# Mutations in a nanobody designed against glycine cleavage system H protein

The target was glycine cleavage system H protein.

Target sequence: MSLPQDLLYSKEHEWVKQEDGKLRIGITDFAQDELGDIVFVELPEIGEELKVDDPFGSVESVKTVSELYAPVSGKVVEINDDLEDSPEYVNESPYEKAWMIVIEPSDEKELEELLSAENYEAFIQD

Starting nanobody, numbered sequentially along the chain: EVQLVESGGGLVQPGGSLRLSCAASGFTFSKYRMYWVRQAPGKGLEWVATISSKGSRTYYVDSVKGRFTISRDNAKKSLYLQMNSLRAEDTAVYYCARGRPGSGFGPGRRVDSLYRGQGTLVTVSS

Here is the predicted structure of the unmutated complex.
Amino acid sequence: MSLPQDLLYSKEHEWVKQEDGKLRIGITDFAQDELGDIVFVELPEIGEELKVDDPFGSVESVKTVSELYAPVSGKVVEINDDLEDSPEYVNESPYEKAWMIVIEPSDEKELEELLSAENYEAFIQD
Amino acid sequence: EVQLVESGGGLVQPGGSLRLSCAASGFTFSKYRMYWVRQAPGKGLEWVATISSKGSRTYYVDSVKGRFTISRDNAKKSLYLQMNSLRAEDTAVYYCARGRPGSGFGPGRRVDSLYRGQGTLVTVSS
């Protein structure tokens, strides 16, 4: 349950990793724990243009379905195809195997609105 | 600006059918999971049905399963609810609704935080 300290976080429980001008995005350990066992992940198509707060996909657990909202505007350049056959990676490895999309950001200033690990930890303990 | 306009409500006898429609504008309809929620006289909002952005997955509250069918037409930016075998307890104002960031997790989501239209009244009475 420890938070990676080198990631940025959204209030919608996504993590964002900066990689060579691109952003890798998934959901946090807190989110997967709240959702329960994940049985389905819906992801966008490569090439889709996202604005911050657009839905980009969804996760379905045995308990509920939750929408995924873009933490930063950008163009989808990669999706994690492994999650179609292995949605349980979201529970087992949220920060490693279960990354969801990679985007090319269109407005890097939007990263300034995201939370540090410290601020995200405070947010989820509220 | 997000706009959702419901229609198709009316007075119907028990056992009858109605088809509700919702016209959406002001957002990219095909990106969003959509909901029907209802409010019976003197009661709070109740989640009724949900449909995924592509229409491939649907979900219903137990009391309407087998009687109601949610559907969408993304080309027409329209959401529908086919209601069959109507009962007196189905009497309510029915709202078309869309998710937004901060709606939270869990079954039925936080229906009071969804974007919803003005509603259409369905009265089931002899």

Every structure and every effect on binding reported here came from computation rather than experiment.

## The CDR3 and CDR2 loops

The first step combined binder mutations Gly102Ser and Arg110Tyr in CDR3. The Gly102 backbone had hydrogen-bonded to target Glu12, while Arg110 had no lasting contact. After these mutations, the binder showed a predicted loss in affinity relative to the starting design, which remained the running best. The variant could not be placed reliably on the target. A side chain at 102 may have disturbed the backbone bond, but neither mutation was tested alone.

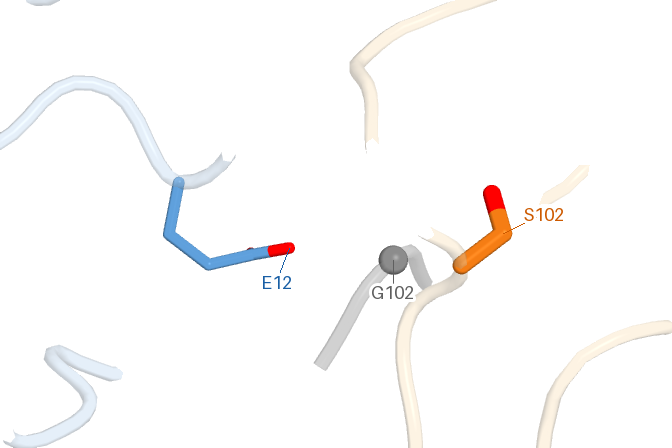
Gly102Ser near target Glu12, overlaid on the earlier pose, with the old residue gray, the new one orange and the target blue. Dashes in these pictures mark polar contacts in a single prediction; some don't hold up in repeat predictions, and the text doesn't count them.

Ser52Asn altered a CDR2 serine that had only grazed target Glu42. The prediction flagged it as probably tighter than the running best, and it was carried forward. Asn52 hydrogen-bonded to Glu42 and packed against it, and binder Lys54 gained a salt bridge to target Glu45. The longer, neutral amide probably reached the carboxylate more easily than serine could.

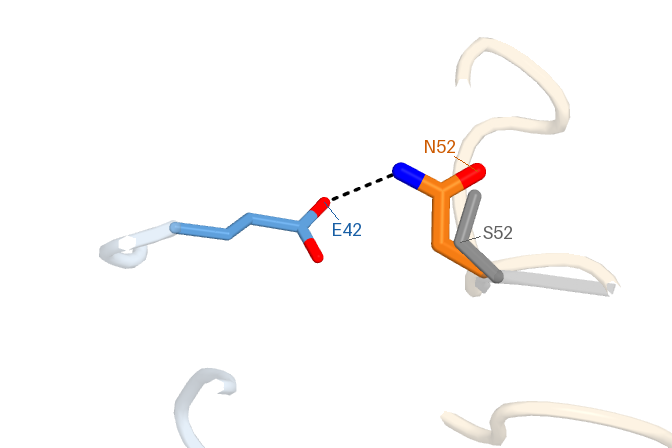
Ser52Asn beside target Glu42.

## CDR1 and CDR3 together

The next step paired Tyr32Glu with Pro101Phe. Binder Tyr32 had rested on target Pro55, and Pro101 against target Glu12, Asp53 and Tyr69. With both introduced, the computed verdict for binding was severe impairment. No dependable pose emerged to explain it. Glutamate added negative charge near an acidic surface, and phenylalanine replaced a compact, rigid residue, so either could have been responsible.

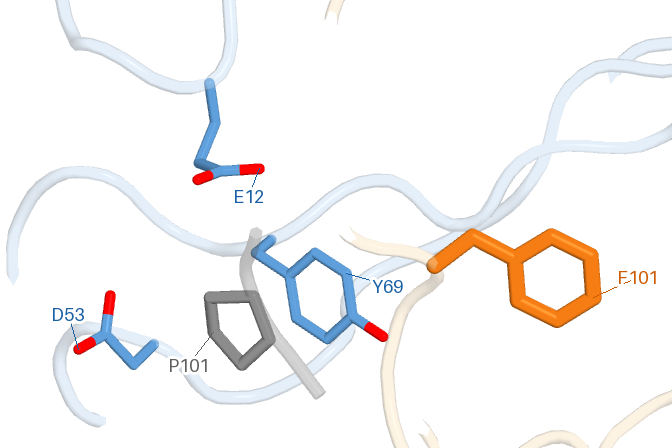
Pro101Phe overlaid on the earlier pose, with target Glu12, Asp53 and Tyr69.

Tyr35Thr and Pro101Lys changed the same proline along with a binder tyrosine that had lightly brushed target Glu67. After this pair, modelled affinity fell far below that of the running best, and the binding pose was uncertain. Lysine might seem suited to the acidic residues around position 101, but proline's control of loop shape may have mattered more. A contribution from Tyr35Thr could not be excluded.

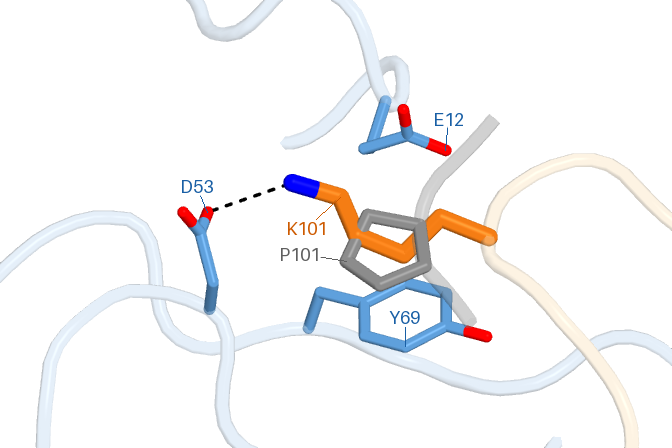
Pro101Lys with target Glu12, Asp53 and Tyr69.

Lys31Ala was then combined with Gly102Arg. Binder Lys31 had formed a salt bridge with target Asp54 and a hydrogen bond to the backbone of target Glu49, while Gly102 had bonded to target Glu12. The pair was flagged as probably much looser than the running best. No reliable complex was obtained. Alanine could make neither of the lysine's side-chain bonds, although this step did not separate that cost from the change at 102.

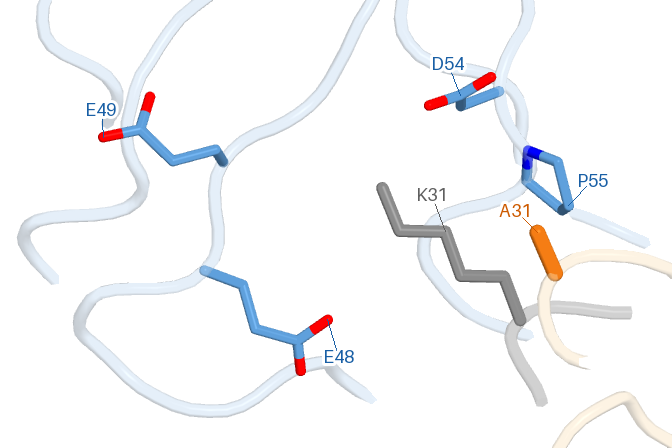
Lys31Ala with target Glu48, Glu49, Asp54 and Pro55.

The following step applied Gly102Arg alone, again at the backbone contact with target Glu12. The predicted verdict was severe impairment, so this mutation was damaging even with binder Lys31 intact. As with serine here, the variant found no convincing pose. The loop probably needed glycine's small size or backbone freedom, for which a charge complementary to Glu12 was no substitute.

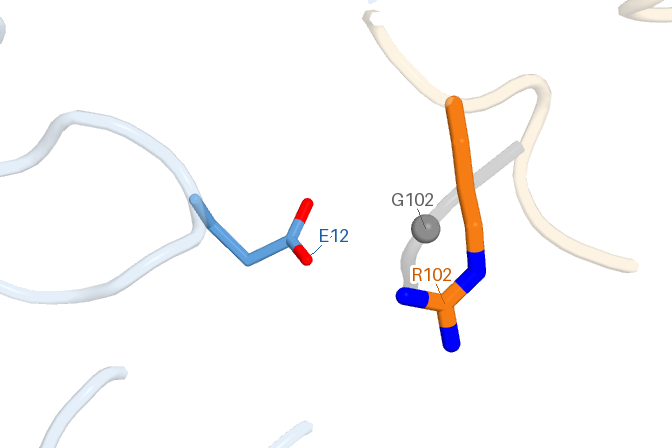
Gly102Arg overlaid on the earlier pose, beside target Glu12.

Ser30Arg and Gly106Phe came next. Binder Ser30 had lacked a consistent partner, whereas the Gly106 backbone had hydrogen-bonded to target Thr64 and Val65. After these mutations, the binder showed a predicted gain in affinity over the running best, and both were kept. Arg30 formed a salt bridge with target Glu48, as did binder Lys31. Phe106 lay against target Glu34 in place of the glycine's bonds, and binder Pro101 lost its packing on target Glu12. The added charge pairing and aromatic surface probably outweighed the losses, though neither mutation could be credited separately.

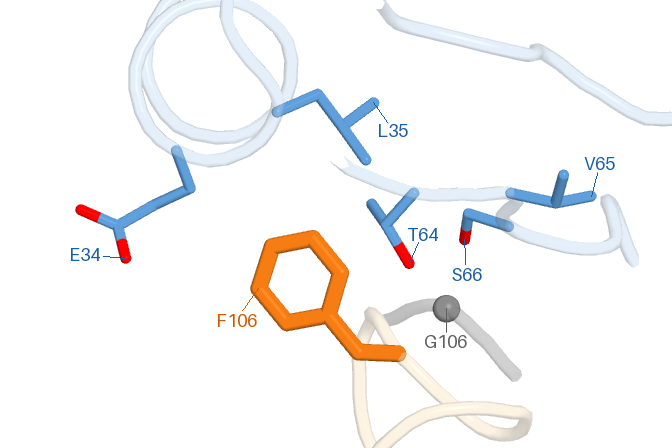
Gly106Phe with target Glu34, Leu35, Thr64, Val65 and Ser66.

## Around target Glu42 and His13

Asn52Asp changed the binder amide that lay against target Glu42. It was flagged as probably looser than the running best, and asparagine stayed. Asp52 put a negative charge close to Glu42, while target Glu60 lost its salt bridge with binder Arg33 and its packing with binder Arg57. Since aspartate and asparagine are almost the same size, charge repulsion was the likely cause.

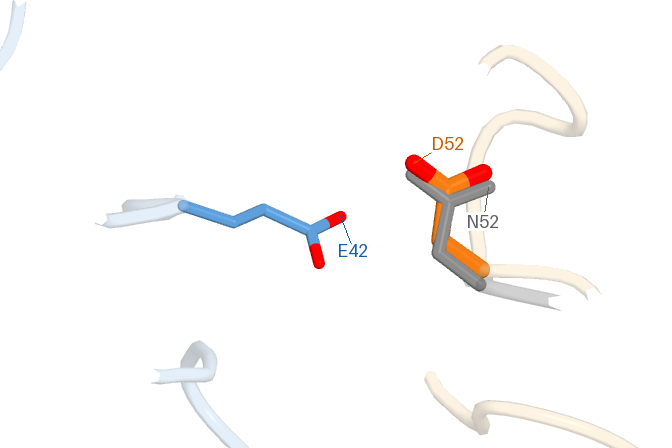
Asn52Asp beside target Glu42.

Phe105Tyr added a hydroxyl to a CDR3 residue that had touched target His13, Phe30, Ala31 and Glu34 and made a backbone hydrogen bond to target Ser66. With tyrosine introduced, the computed verdict was essentially no change, and phenylalanine was retained. Tyr105 hydrogen-bonded to the backbone of target Glu12 and contacted His13, Ala31, Leu35 and Ser66. The new bond may only have repaid the cost of removing the hydroxyl from water.

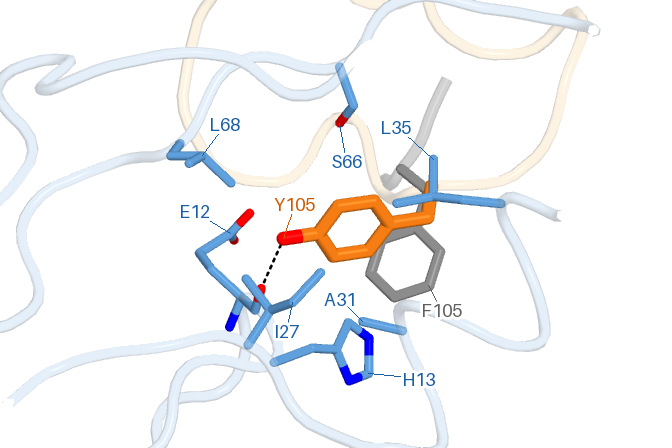
Phe105Tyr among target residues including Glu12, His13, Ala31, Leu35 and Ser66.

## The target surface around Ser58, Val65 and Glu67

Arg33Tyr and Arg57Tyr replaced two binder arginines that had each formed a salt bridge with target Glu60. Arg33 had also lain against target Val65 and Glu67, with a backbone bond to the latter, and Arg57 against target Phe40. After the double mutation, predicted affinity dropped relative to the running best. Tyr33 hydrogen-bonded to target Glu42 and Ser58, Tyr57 stayed on Phe40, and binder Tyr35 gained a bond to Glu67. These contacts apparently did not offset the bulk of the rings or the removal of both charges from Glu60.

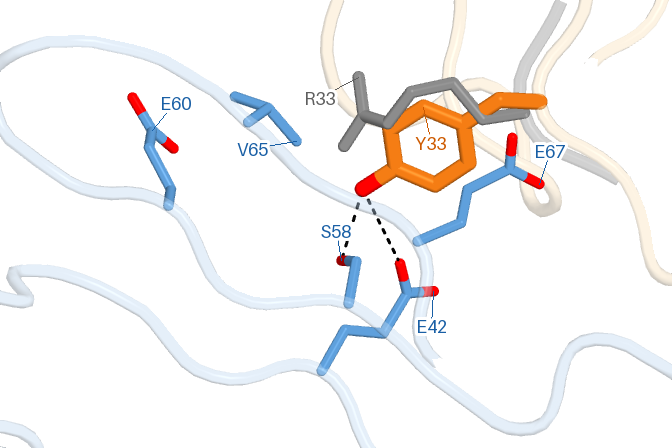
Arg33Tyr with target Glu42, Ser58, Glu60, Val65 and Glu67.

Arg33Leu changed only the arginine over target Val65 and Glu67, leaving binder Arg57 to pair with target Glu60. The prediction flagged it as probably much tighter, and it became the running best. Leu33 packed against target Ser58, Val65 and Glu67 and preserved the backbone bond. Binder Lys54 gained a backbone hydrogen bond to target Glu42, while Arg57 lost packing on Glu60 but kept its salt bridge. Despite the surrounding acids, this patch of strand seemed to suit a compact hydrophobic side chain better than a long, charged one.

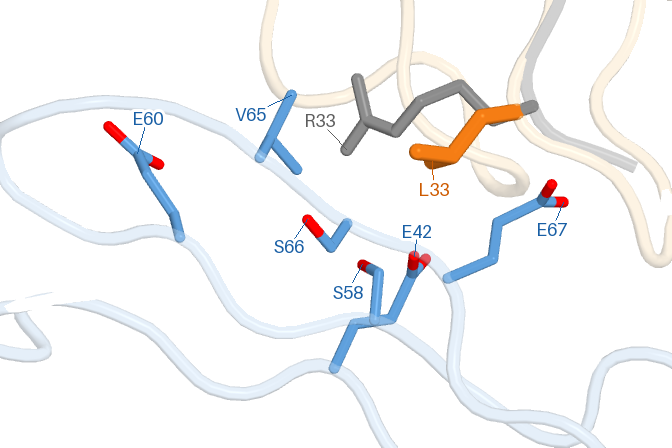
Arg33Leu with target Glu42, Ser58, Glu60, Val65, Ser66 and Glu67.

Tyr32Leu placed leucine at the neighbouring binder position, where the ring had rested on target Pro55. Once it was introduced, the modelled verdict for binding was severe impairment. Leu32 still touched Pro55 and also reached target Glu67, although binder Lys31 lost its own contact with Pro55. These modest shifts did not fully explain so large an effect. Aromatic rings stack well on proline, and leucine may have been unable to reproduce that fit.

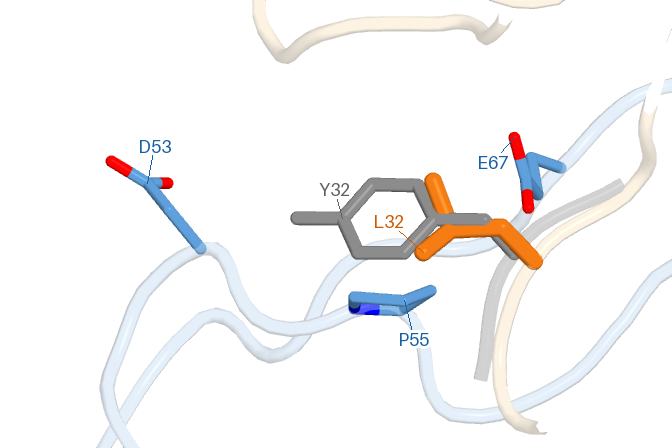
Tyr32Leu with target Asp53, Pro55 and Glu67.

Leu33Arg was next paired with Gly99Arg. Binder Leu33 had covered target Ser58, Val65 and Glu67, and Gly99 had made only glancing contact with target Glu67 and Tyr69. After both mutations, the binder showed a large predicted loss in affinity relative to the running best. Arg33 regained its salt bridge to target Glu60, Arg99 paired with target Glu12 and Glu67, and binder Phe106 packed more widely. However, the backbone hydrogen bonds from binder positions 33, 54 and 100 disappeared. The new salt bridges probably could not make up for a poorer fit. Removing leucine might alone have explained the result, so the effect of Gly99Arg remained unclear.

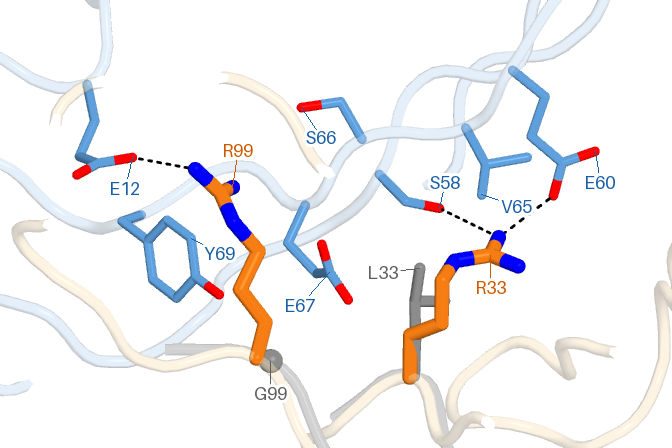
Leu33Arg and Gly99Arg among target residues including Glu12, Ser58, Glu60, Glu67 and Tyr69.

Leu33Phe put a larger hydrophobic group over the same target Ser58, Val65 and Glu67. It was flagged as probably looser than the running best, so leucine remained. Phe33 kept the local contacts, and binder Tyr35 and Phe106 gained contacts with target Glu67 and Leu35, respectively. However, binder Arg30 lost its salt bridge to target Glu48, Lys31 its packing on target Pro55, and Asn52 its packing on target Glu42. The ring may have nudged the surrounding loops out of position.

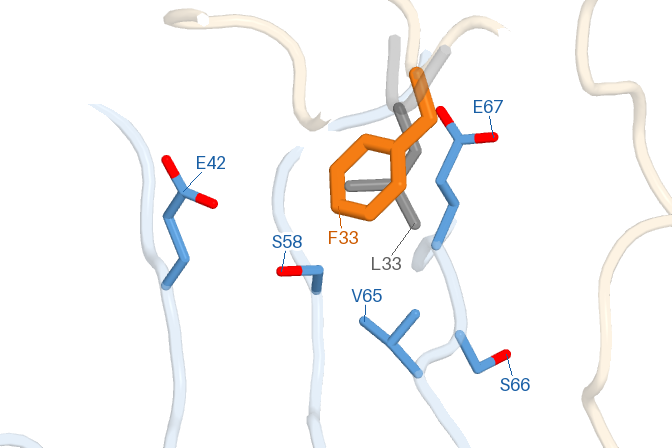
Leu33Phe with target Glu42, Ser58, Val65, Ser66 and Glu67.

## Contacts with target Phe40, Ala31 and Tyr69

Arg57Lys was combined with Phe105Asn. Binder Arg57 had touched target Phe40 and paired with Glu60, while Phe105 by then lay against target His13, Ala31 and Leu35. With these introduced, the computed verdict was no appreciable change, and neither was adopted. Lys57 reproduced the arginine's contacts. Asn105 made no persistent contact, but binder Phe106 took over the vacated patch, which probably compensated for the missing ring.

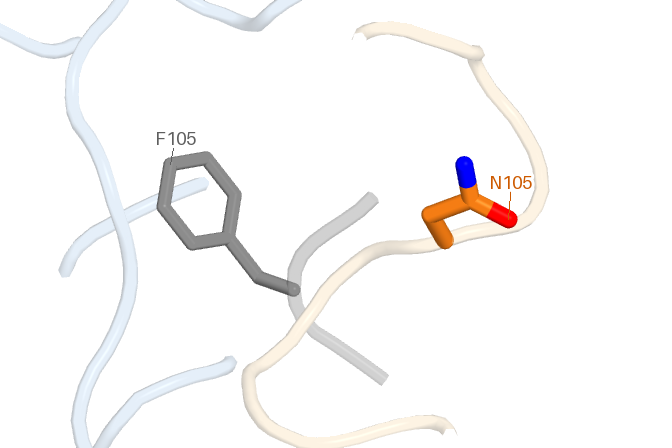
Phe105Asn with the old binder overlaid on the new pose and no target residue close enough to draw.

Arg100Met changed a CDR3 residue whose backbone had hydrogen-bonded to target Tyr69. After this mutation, the binder showed predicted parity in affinity with the running best, which was left unchanged. Met100 made the same backbone bond, suggesting that the arginine's charge had contributed little.

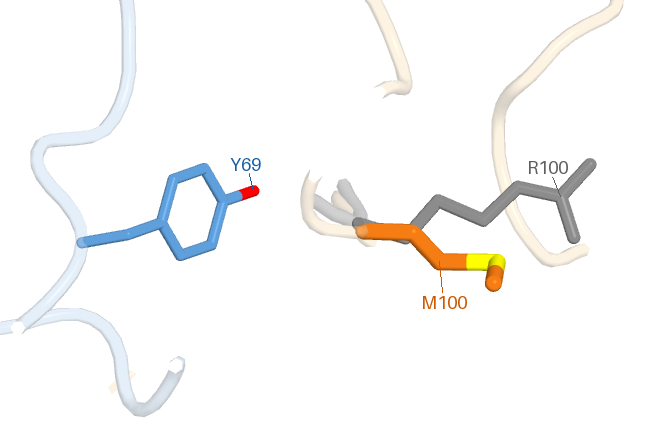
Arg100Met beside target Tyr69.

Arg100Ile placed a β-branched side chain at that same backbone contact with target Tyr69. The prediction flagged it as probably indistinguishable from the running best, and arginine stayed. Ile100 only skimmed Tyr69 and lacked the hydrogen bond, so even that bond appeared dispensable.

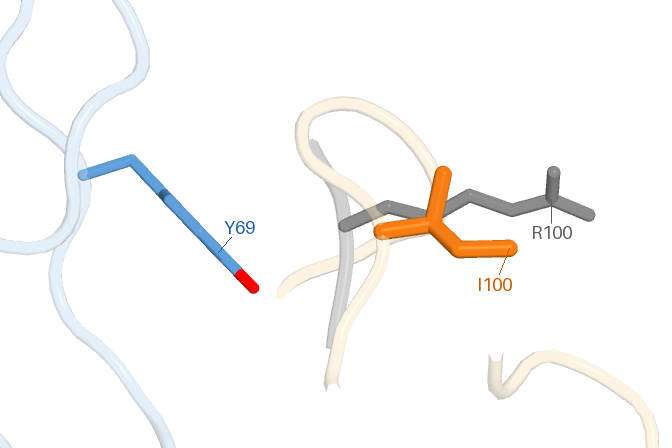
Arg100Ile beside target Tyr69.

## The whole interface

The best design overall carried Ser30Arg, Arg33Leu, Ser52Asn and Gly106Phe. It was predicted to bind far better than the starting nanobody, and its interface was modelled with confidence.

Final sequence: EVQLVESGGGLVQPGGSLRLSCAASGFTFRKYLMYWVRQAPGKGLEWVATINSKGSRTYYVDSVKGRFTISRDNAKKSLYLQMNSLRAEDTAVYYCARGRPGSGFFPGRRVDSLYRGQGTLVTVSS

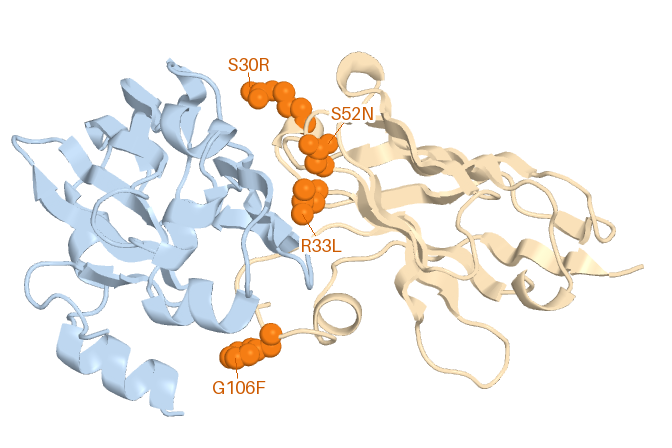
The final complex, with the target pale blue, the binder pale orange and the side chains that differ from the start as orange spheres.

Against this acidic target, the predictions favored a close fit over simply adding positive charge. The clearest preferences in the binder were a medium-sized aliphatic residue at 33 over target Ser58, Val65 and Glu67, tyrosine at 32 on target Pro55, a neutral amide at 52 for target Glu42, and glycine at 102 beside target Glu12. Proline at 101 also appeared worth keeping, although it was only changed in pairs.

The favored design placed basic binder residues at 30 and 31 near target Glu48 and Asp54, at 54 near target Glu45, and at 57 near target Glu60, to which binder Tyr59 also hydrogen-bonded. An aromatic ring from either binder position 105 or 106 could cover target His13, Ala31 and Leu35, and position 100 tolerated both substitutions tried. The predictions disfavored an acid at 52, arginine or a bulky ring in place of leucine at 33, loss of the ring at 32, and a side chain at 102.